The target was MazF from Lactobacillaceae, the RNA-cleaving toxin of a bacterial toxin-antitoxin pair. Its site, a patch of strands and neighbouring loops, was engaged by an antibody Fv with a heavy chain (HC) and a light chain (LC), each numbered sequentially.

Target sequence: MQQDIFSKGSIIKFSFDPTVGHEQAGYRPAVVVSNEDFQRYTTLVRVMPISNRENLFPLHIPLDGRTKTTGSIFTEQMKTIDPIGRHAKYVENCPMDKVDLANEMLAESIE

Starting design: VH: EVQLVESGGGLVQPGGSLKLSCAASGFSFSSYDMNWVRQAPGKGLEWVARIYDEVYDYDTYYADSVKDRFTISRDDSKNTAYLQMNNLKTEDTAVYYCARISTTPKDNGDYWGQGTLVTVSS VL: QTVVTQEPSLTVSPGGTVTLTCGSSTGAVTTSNRPNWVQQKPGQAPRGLIGSTNNRVSGTPARFSGSLLGGKAALTLSGVQPEDEAEYYCLLEVNGLSVFGGGTKLTVL

Here is the predicted structure of the unmutated complex.
């Protein structure tokens, strides 16, 4: 069975709920930062939420005029999700320079 | 030819309500965001509201001056955008324009209607 | 809260060059603010000129160009024509909201 593949850099929307504490909640956009092979192997994607809050925070990467989606990528709040189970909807592509920077910031937080 | 035609303006008392319409033609209306922008007599432009297309789940945004009083909506089957204005105040007196405003580098279209006058006066 | 600031008026001779600027109270203007430029002549509806910082929309004469300059959005008119006499509004996006500047009245003498 062929499954929907969300390419790295896809902006998708789904409900992040349920959540707790300071986690980003609700139906909102997120950018896929995992590659296609990760999804084929696991059936999951790794995403970072996009929000219009606190654009100046160093871990938030602002989007620009190349997308209609507004806000910043919250690199500190990466989440692994089942995109089929969450009924994720594709919206548009995020420019790869933003995605590459997001992954660089994530990697730095680990080493 | 792209056309945006506003209607529904008129004279209303403070506290009243009015619903504006923006009939669109000449482009694929359902694929574009729509905006309302107003201009008080002798003043500059003020952005009022935006509604995204279906791909963006018809998300809405409002200027603080109108939030909770105005509601933007659209009916893609009728190629029409709407602005429901409640609890109107004298400072809401303006010409109201609907517009398709270019928001990305790939969008070369930018179109404005002729406007409809709303007067809020006792 | 966001204030978008433009020169109230500017004067330029026909054939001259003028640059209009657009600043934000929240900080330097970047492409993330999606600067948009709108022209309005007396008694007429507004007309879009530039979207997304520097993208000329359909029908915009080539003498109009958009850019970022010194932490502000800029609209440059090169080879100004008498019909360019108008009011020019800048529109910026800040935190998902759109905010117009106060407008620049351009006089061509």
């Amino acid at each position: 069975m062929q499954q929907d593949i969300f390419s790295k850099g896809s902006i998708i929307k789904f409900s992040f709920d349920p959540t707790v504490g300071h986690e980003q909640a609700g139906y909102r956009p997120a950018v896929v930062v995992s590659n296609e092979d990760f999804q084929r192997y696991t059936t999951l994607v790794r995403v970072m939420p996009i929000s219009n809050r606190e654009n100046l925070f160093p871990l938030h990467i602002p989007l620009d005029g190349r997308t209609k989606t507004t806000g910043s990528i919250f690199t500190e709040q990466m989440k692994t999700i089942d995109p089929i189970g969450r009924h994720a909807k594709y919206v548009e592509n995020c420019p790869m320079d933003k995605v590459d920077l997001a992954n660089e910031m994530l990697a730095e937080s680990i080493e | 030819e792209v056309q945006l035609v506003e209607s529904g303006g008129g004279l209303v008392q403070p506290g009243g309500s009015l619903k504006l319409s923006c009939a669109a033609s000449g482009f694929s209306f359902s694929s574009y965001d729509m905006n309302w922008v107003r201009q008080a007599p002798g003043k500059g432009l003020e952005w009022v509201a935006r509604i995204y297309d279906e791909v963006y789940d018809y998300d809405t945004y409002y200027a603080d001056s109108v939030k909770d009083r105005f509601t933007i909506s659209r009916d893609d089957s009728k190629n029409t955008a709407y602005l429901q204005m409640n609890n109107l105040k004298t400072e809401d007196t303006a010409v109201y324009y609907c517009a398709r405003i270019s928001t990305t580098p790939k969008d070369n279209g930018d179109y404005w209607g002729q406007g409809t006058l709303v007067t809020v006066s006792s | 809260q966001t204030v978008v600031t433009q020169e109230p008026s500017l004067t330029v001779s026909p054939g001259g060059t003028v640059t209009l600027t657009c600043g934000s109270s929240t900080g330097a203007v970047t492409t993330s603010n999606r600067p948009n430029w709108v022209q309005q002549k007396p008694g007429q509806a507004p007309r879009g000129l530039i979207g997304s910082t520097n993208n000329r929309v359909s029908g915009t004469p080539a003498r109009f160009s958009g850019s970022l300059l010194g932490g502000k959005a800029a609209l440059t008119l090169s080879g100004v024509q008498p019909e360019d006499e108008a009011e020019y509004y800048c529109l910026l996006e800040v935190n998902g909201l759109s905010v117009f500047g106060g407008g620049t009245k351009l006089t061509v003498l």

On MazF, the strands supplied Lys13, Tyr27, Pro62, Lys89, Val91 and Glu92, and the loops supplied Asn52, Glu54 and the stretch from Leu63 to Thr70. All structures and binding outcomes here were computed predictions, not measurements.

HC Y56F appeared beneficial to predicted binding and gave the new working design. In CDR-H2, the tyrosine had rested against target Lys68, Val91 and Glu92 and hydrogen-bonded to Glu92. Phenylalanine, lacking the hydroxyl, traded Glu92 for packing against Thr69. HC Asp57 also lost target Tyr27, and HC Asp59 its salt bridge to target Lys13, so the contacts did not readily explain the gain.

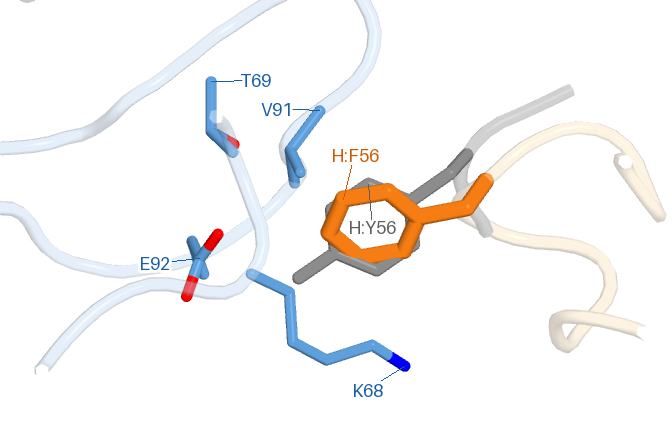
HC Y56F, with the old side chain in gray, the new one in orange, and target Lys68, Thr69, Val91 and Glu92 in blue. Each close-up shows one of several predicted models, with close polar atoms joined by dashes; some don't hold up in repeat predictions, and the text doesn't count them.

Swapped into the working design, HC D57S impaired modelled binding. This CDR-H2 aspartate had formed salt bridges with target Lys13 and Lys89, whereas serine only leaned on Tyr27. HC Val55 also lost its backbone hydrogen bond to target Lys89. Contacts gained nearby apparently could not make up for a negative charge between two lysines.

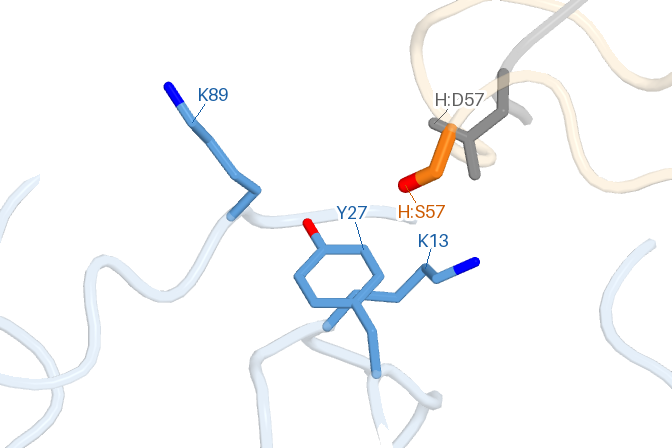
HC D57S with target Lys13, Tyr27 and Lys89.

In predicted binding, the HC V55D/F56E mutant was severely impaired. Both original CDR-H2 residues had covered target Val91, and with acids in their place the Fv could not be positioned reliably. Putting charge against a hydrophobic side chain, close to acidic Glu92, was a likely cause, though neither replacement was tested alone.

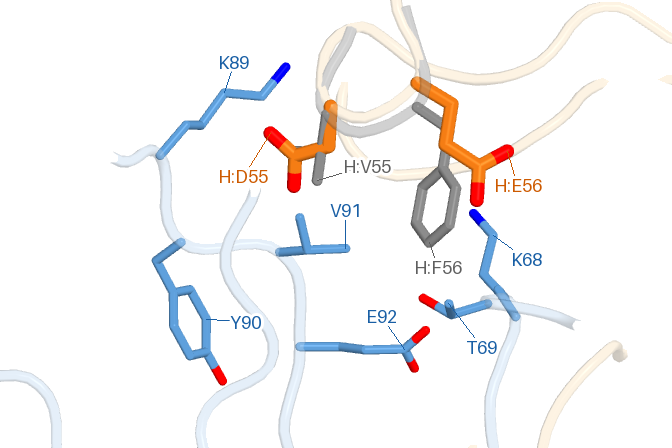
HC V55D/F56E, laid onto the earlier design's pose, with target Lys68, Thr69 and Lys89 to Glu92.

With HC F56W in place, computed binding was far weaker than for the working design. Phenylalanine had fitted among target Lys68, Thr69 and Val91, but the mutant had no dependable binding mode. Since tyrosine had also fitted here, the larger double ring was probably too bulky.

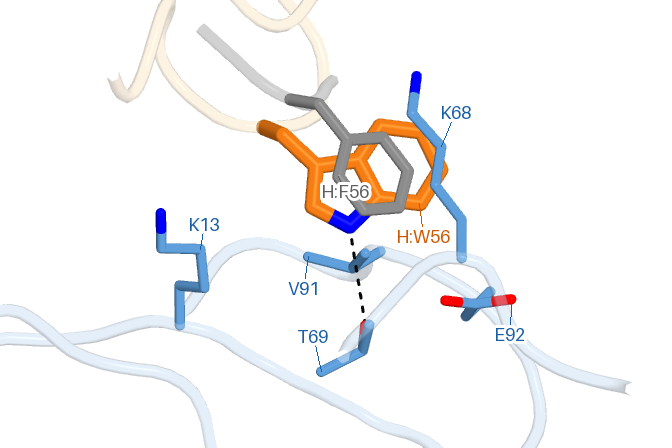
HC F56W with target Lys13, Lys68, Thr69, Val91 and Glu92.

HC P105I/LC T31E strengthened predicted binding, and both replacements were carried forward. In CDR-H3, proline had touched target Arg66. Isoleucine lay against both Gly65 and Arg66 and made a backbone-to-backbone hydrogen bond with Gly65, plausibly through the amide hydrogen that proline lacks. In CDR-L1, threonine had grazed target Asp64 and Gly65, and glutamate brought a like charge near Asp64. Elsewhere, HC Asp57 regained target Tyr27 and the HC Phe56 backbone bonded to target Lys13. Isoleucine looked the likelier contributor, but its effect was not isolated.

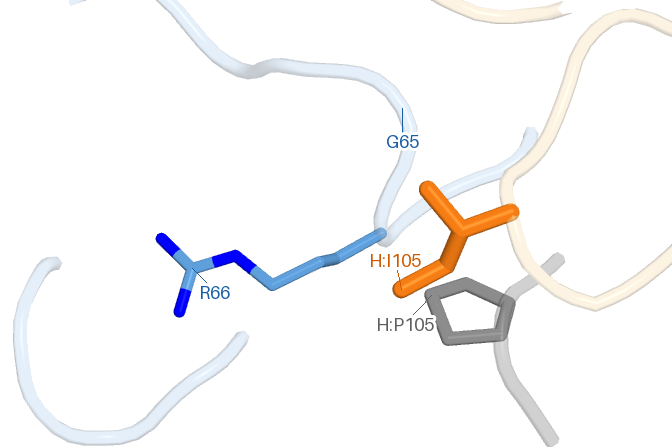
HC P105I with target Gly65 and Arg66.

Due to HC D53K, the modelled interaction was badly undermined. This CDR-H2 aspartate, like HC Asp33, had formed a salt bridge with target Lys68. Reversing its charge left no credible arrangement of the complex, presumably because attraction had become repulsion between lysines.

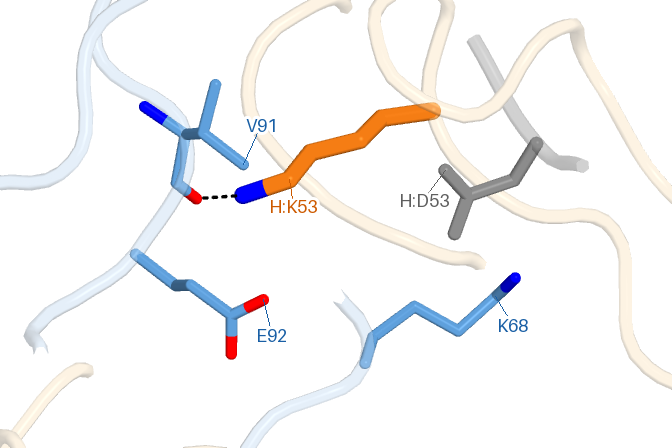
HC D53K with target Lys68, Val91 and Glu92.

HC I105L/LC S32L appeared highly detrimental to predicted binding. The CDR-H3 leucine kept the backbone bond and packing with target Gly65 but lost Arg66. In CDR-L1, serine's hydrogen bond to the target Leu63 backbone gave way to leucine lying against Pro62 and Gly71, while LC Arg34 lost its packing with target Asp64 and Gly65. The added bulk may have unsettled the fit along the loop, although either replacement could have been responsible.

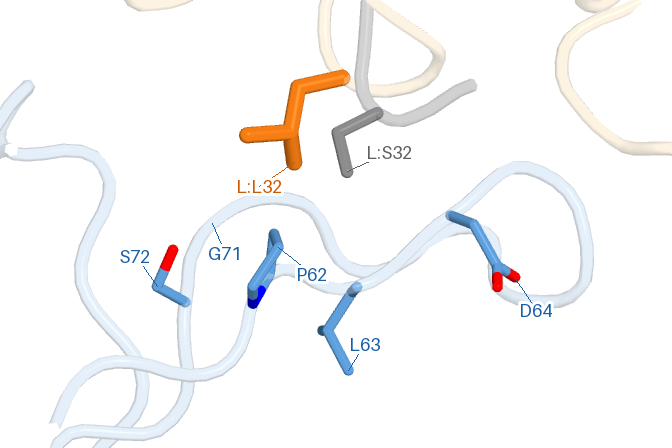
LC S32L with target Pro62, Leu63, Asp64, Gly71 and Ser72.

Introduced into the working design, LC R34Y sharply reduced computed binding. This CDR-L1 arginine had hydrogen-bonded to the backbone of target Asp64, Thr67 and Thr69 and lain against Asp64 and Gly65. With tyrosine, the placement of the Fv became uncertain. A guanidinium group can donate to several carbonyls at once, which a single hydroxyl on a rigid ring probably could not imitate.

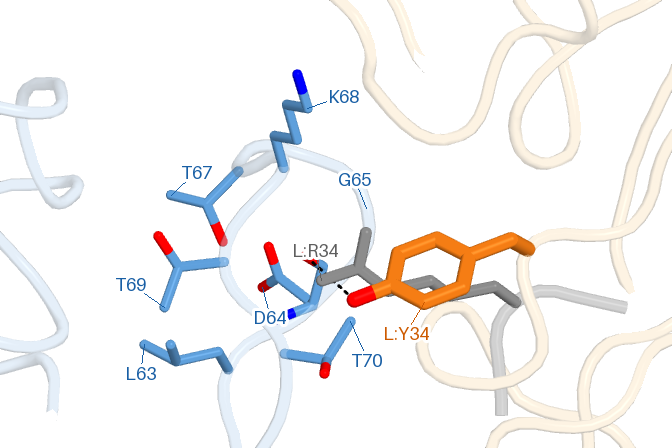
LC R34Y with target Leu63 to Gly65 and Thr67 to Thr70.

Binding-wise, the HC F56Y/LC E93T mutant was predicted to be improved, and it became the working design. The restored tyrosine left target Thr69 and recovered its packing and hydrogen bond with Glu92, while HC Tyr52 gained a bond to the target Lys68 backbone. In CDR-L3, glutamate had made no lasting contact, and threonine only brushed target Thr70. Because phenylalanine had earlier outperformed tyrosine, the gain may have come from removing the glutamate or from the changed surroundings. Neither replacement could be credited alone.

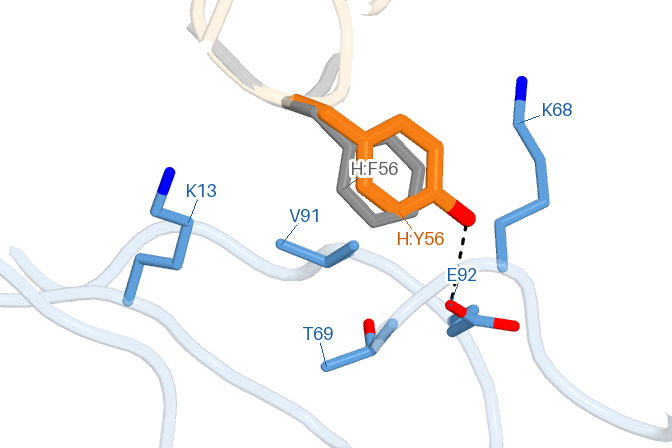
HC F56Y with target Lys13, Lys68, Thr69, Val91 and Glu92.

With LC S32G/G96Q in place, expected binding was much weaker than for the working design. Glycine gave up serine's packing with target Pro62 and its bond to the Leu63 backbone, leaving only glancing contact. In CDR-L3, a backbone bond to target Asn52 was exchanged for a glutamine bond to Thr70. HC Tyr52 and Tyr56 also lost contacts, suggesting that the pair disturbed the interface beyond the LC.

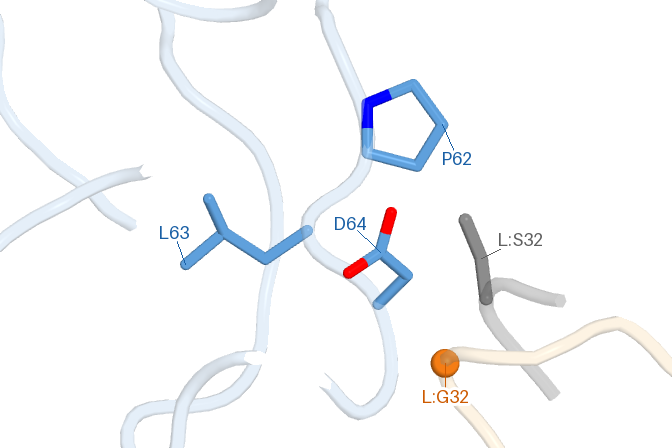
LC S32G with target Pro62, Leu63 and Asp64.

HC Y52N/LC G96L weakened predicted binding. The CDR-H2 tyrosine had lain along target Lys68 and bonded to its backbone, whereas asparagine, probably too short, held no stable contact. The CDR-L3 leucine touched target Asn52 without glycine's backbone bond. HC Tyr56 gained contacts with target Thr69 but lost others. Poorer cover for target Lys68 was a plausible cause, though the pairing left this open.

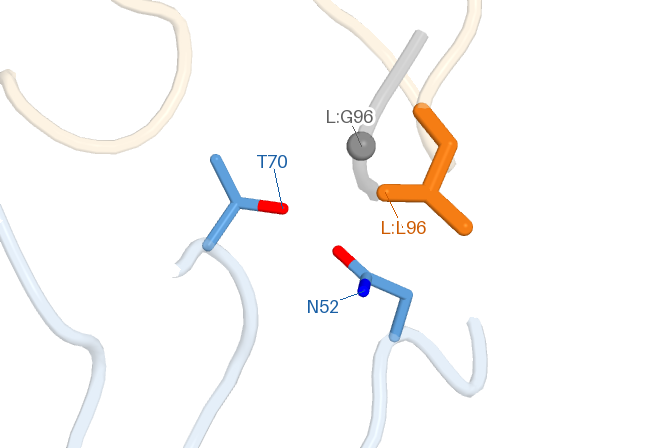
LC G96L with target Asn52 and Thr70.

Due to HC T104G/K106T, the computed interaction was greatly undermined. In CDR-H3, Thr104 had pressed against target Lys68, while glycine merely skimmed Gly65. HC position 106 made no persistent contact before or after. Lost packing and a more flexible CDR loop might both have mattered, and an indirect role for the removed lysine could not be excluded.

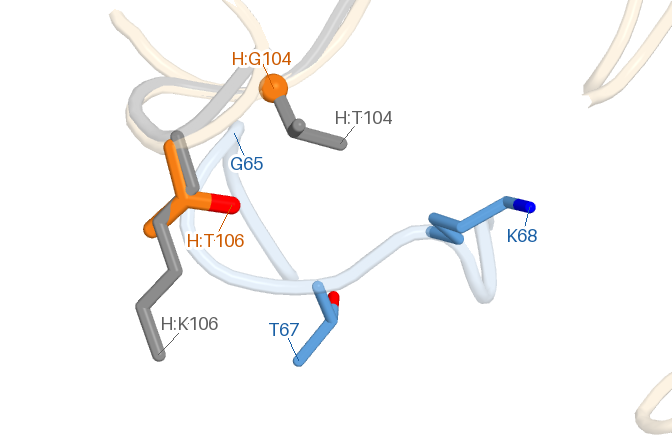
HC T104G/K106T with target Gly65, Thr67 and Lys68.

LC R34T/N95T appeared very detrimental to modelled binding. The mutant could not be placed on the target with any certainty. Asn95 in CDR-L3 had made only slight contact with target Asn52 and Glu54, so losing the arginine's bonds to the target loop seemed the likelier cause.

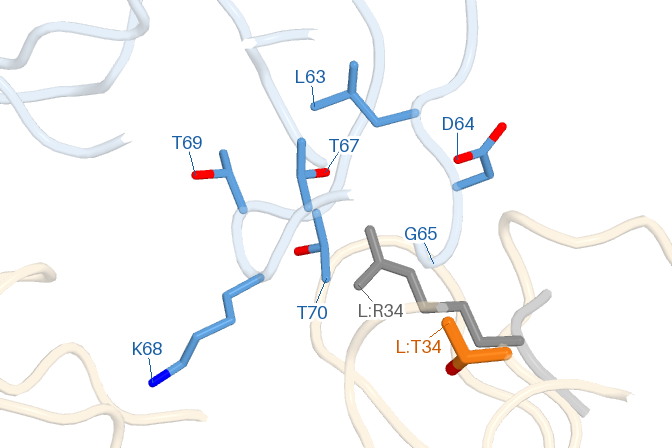
LC R34T, laid onto the earlier design's pose, with target Leu63 to Gly65 and Thr67 to Thr70.

Swapped into the working design alone, LC R34S greatly impaired predicted binding. Serine made no consistent contact where arginine had held target Asp64, Gly65, Thr67 and Thr69. Together with the tyrosine and threonine mutants, this suggested that the position needed both arginine's reach and its multiple hydrogen-bond donors.

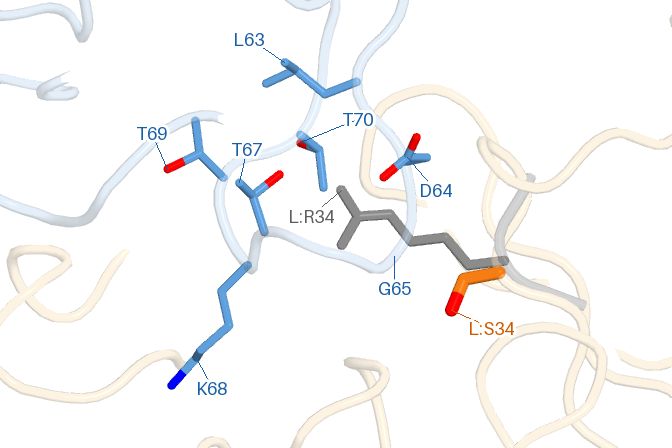
LC R34S with target Leu63 to Gly65 and Thr67 to Thr70.

The best design overall was the one reached with HC F56Y/LC E93T. With HC position 56 back at tyrosine, it differed from the start by HC P105I/LC T31E/LC E93T. It was predicted to bind far better than the starting design, with a confidently modelled interface.

Final design: VH: EVQLVESGGGLVQPGGSLKLSCAASGFSFSSYDMNWVRQAPGKGLEWVARIYDEVYDYDTYYADSVKDRFTISRDDSKNTAYLQMNNLKTEDTAVYYCARISTTIKDNGDYWGQGTLVTVSS VL: QTVVTQEPSLTVSPGGTVTLTCGSSTGAVTESNRPNWVQQKPGQAPRGLIGSTNNRVSGTPARFSGSLLGGKAALTLSGVQPEDEAEYYCLLTVNGLSVFGGGTKLTVL

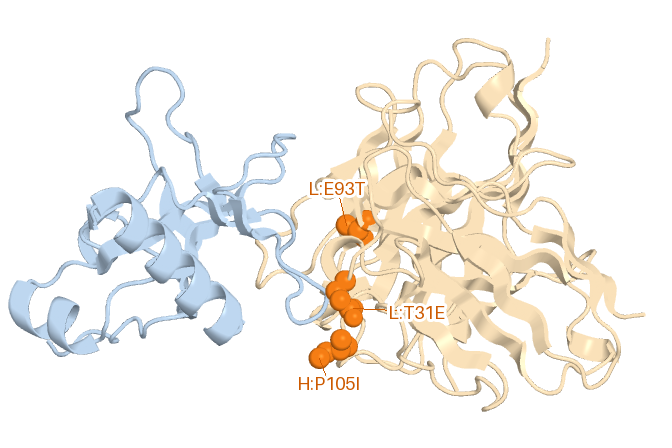
The whole final complex, with MazF in pale blue, the Fv in pale orange, and side chains that differ from the start as orange spheres.

Overall, the predictions favored a binder that surrounded target Lys68 and bonded to the backbone of its loop. That meant acids at HC 33 and 53, packing from HC Tyr52 and Thr104, and arginine at LC 34. They also favored isoleucine at HC 105 against target Gly65 and Arg66, a small hydroxyl side chain at LC 32 and glycine at LC 96, although these preferences, like those at HC 52 and 104, rested on paired replacements. Over the strands, they favored an acid at HC 57 between target Lys13 and Lys89, with a single aromatic ring at HC 56 and probably a hydrophobic residue at HC 55 covering target Val91. The changes to avoid were a positive charge facing target Lys68, a pair of acids over target Val91, tryptophan at HC 56, and giving up LC Arg34.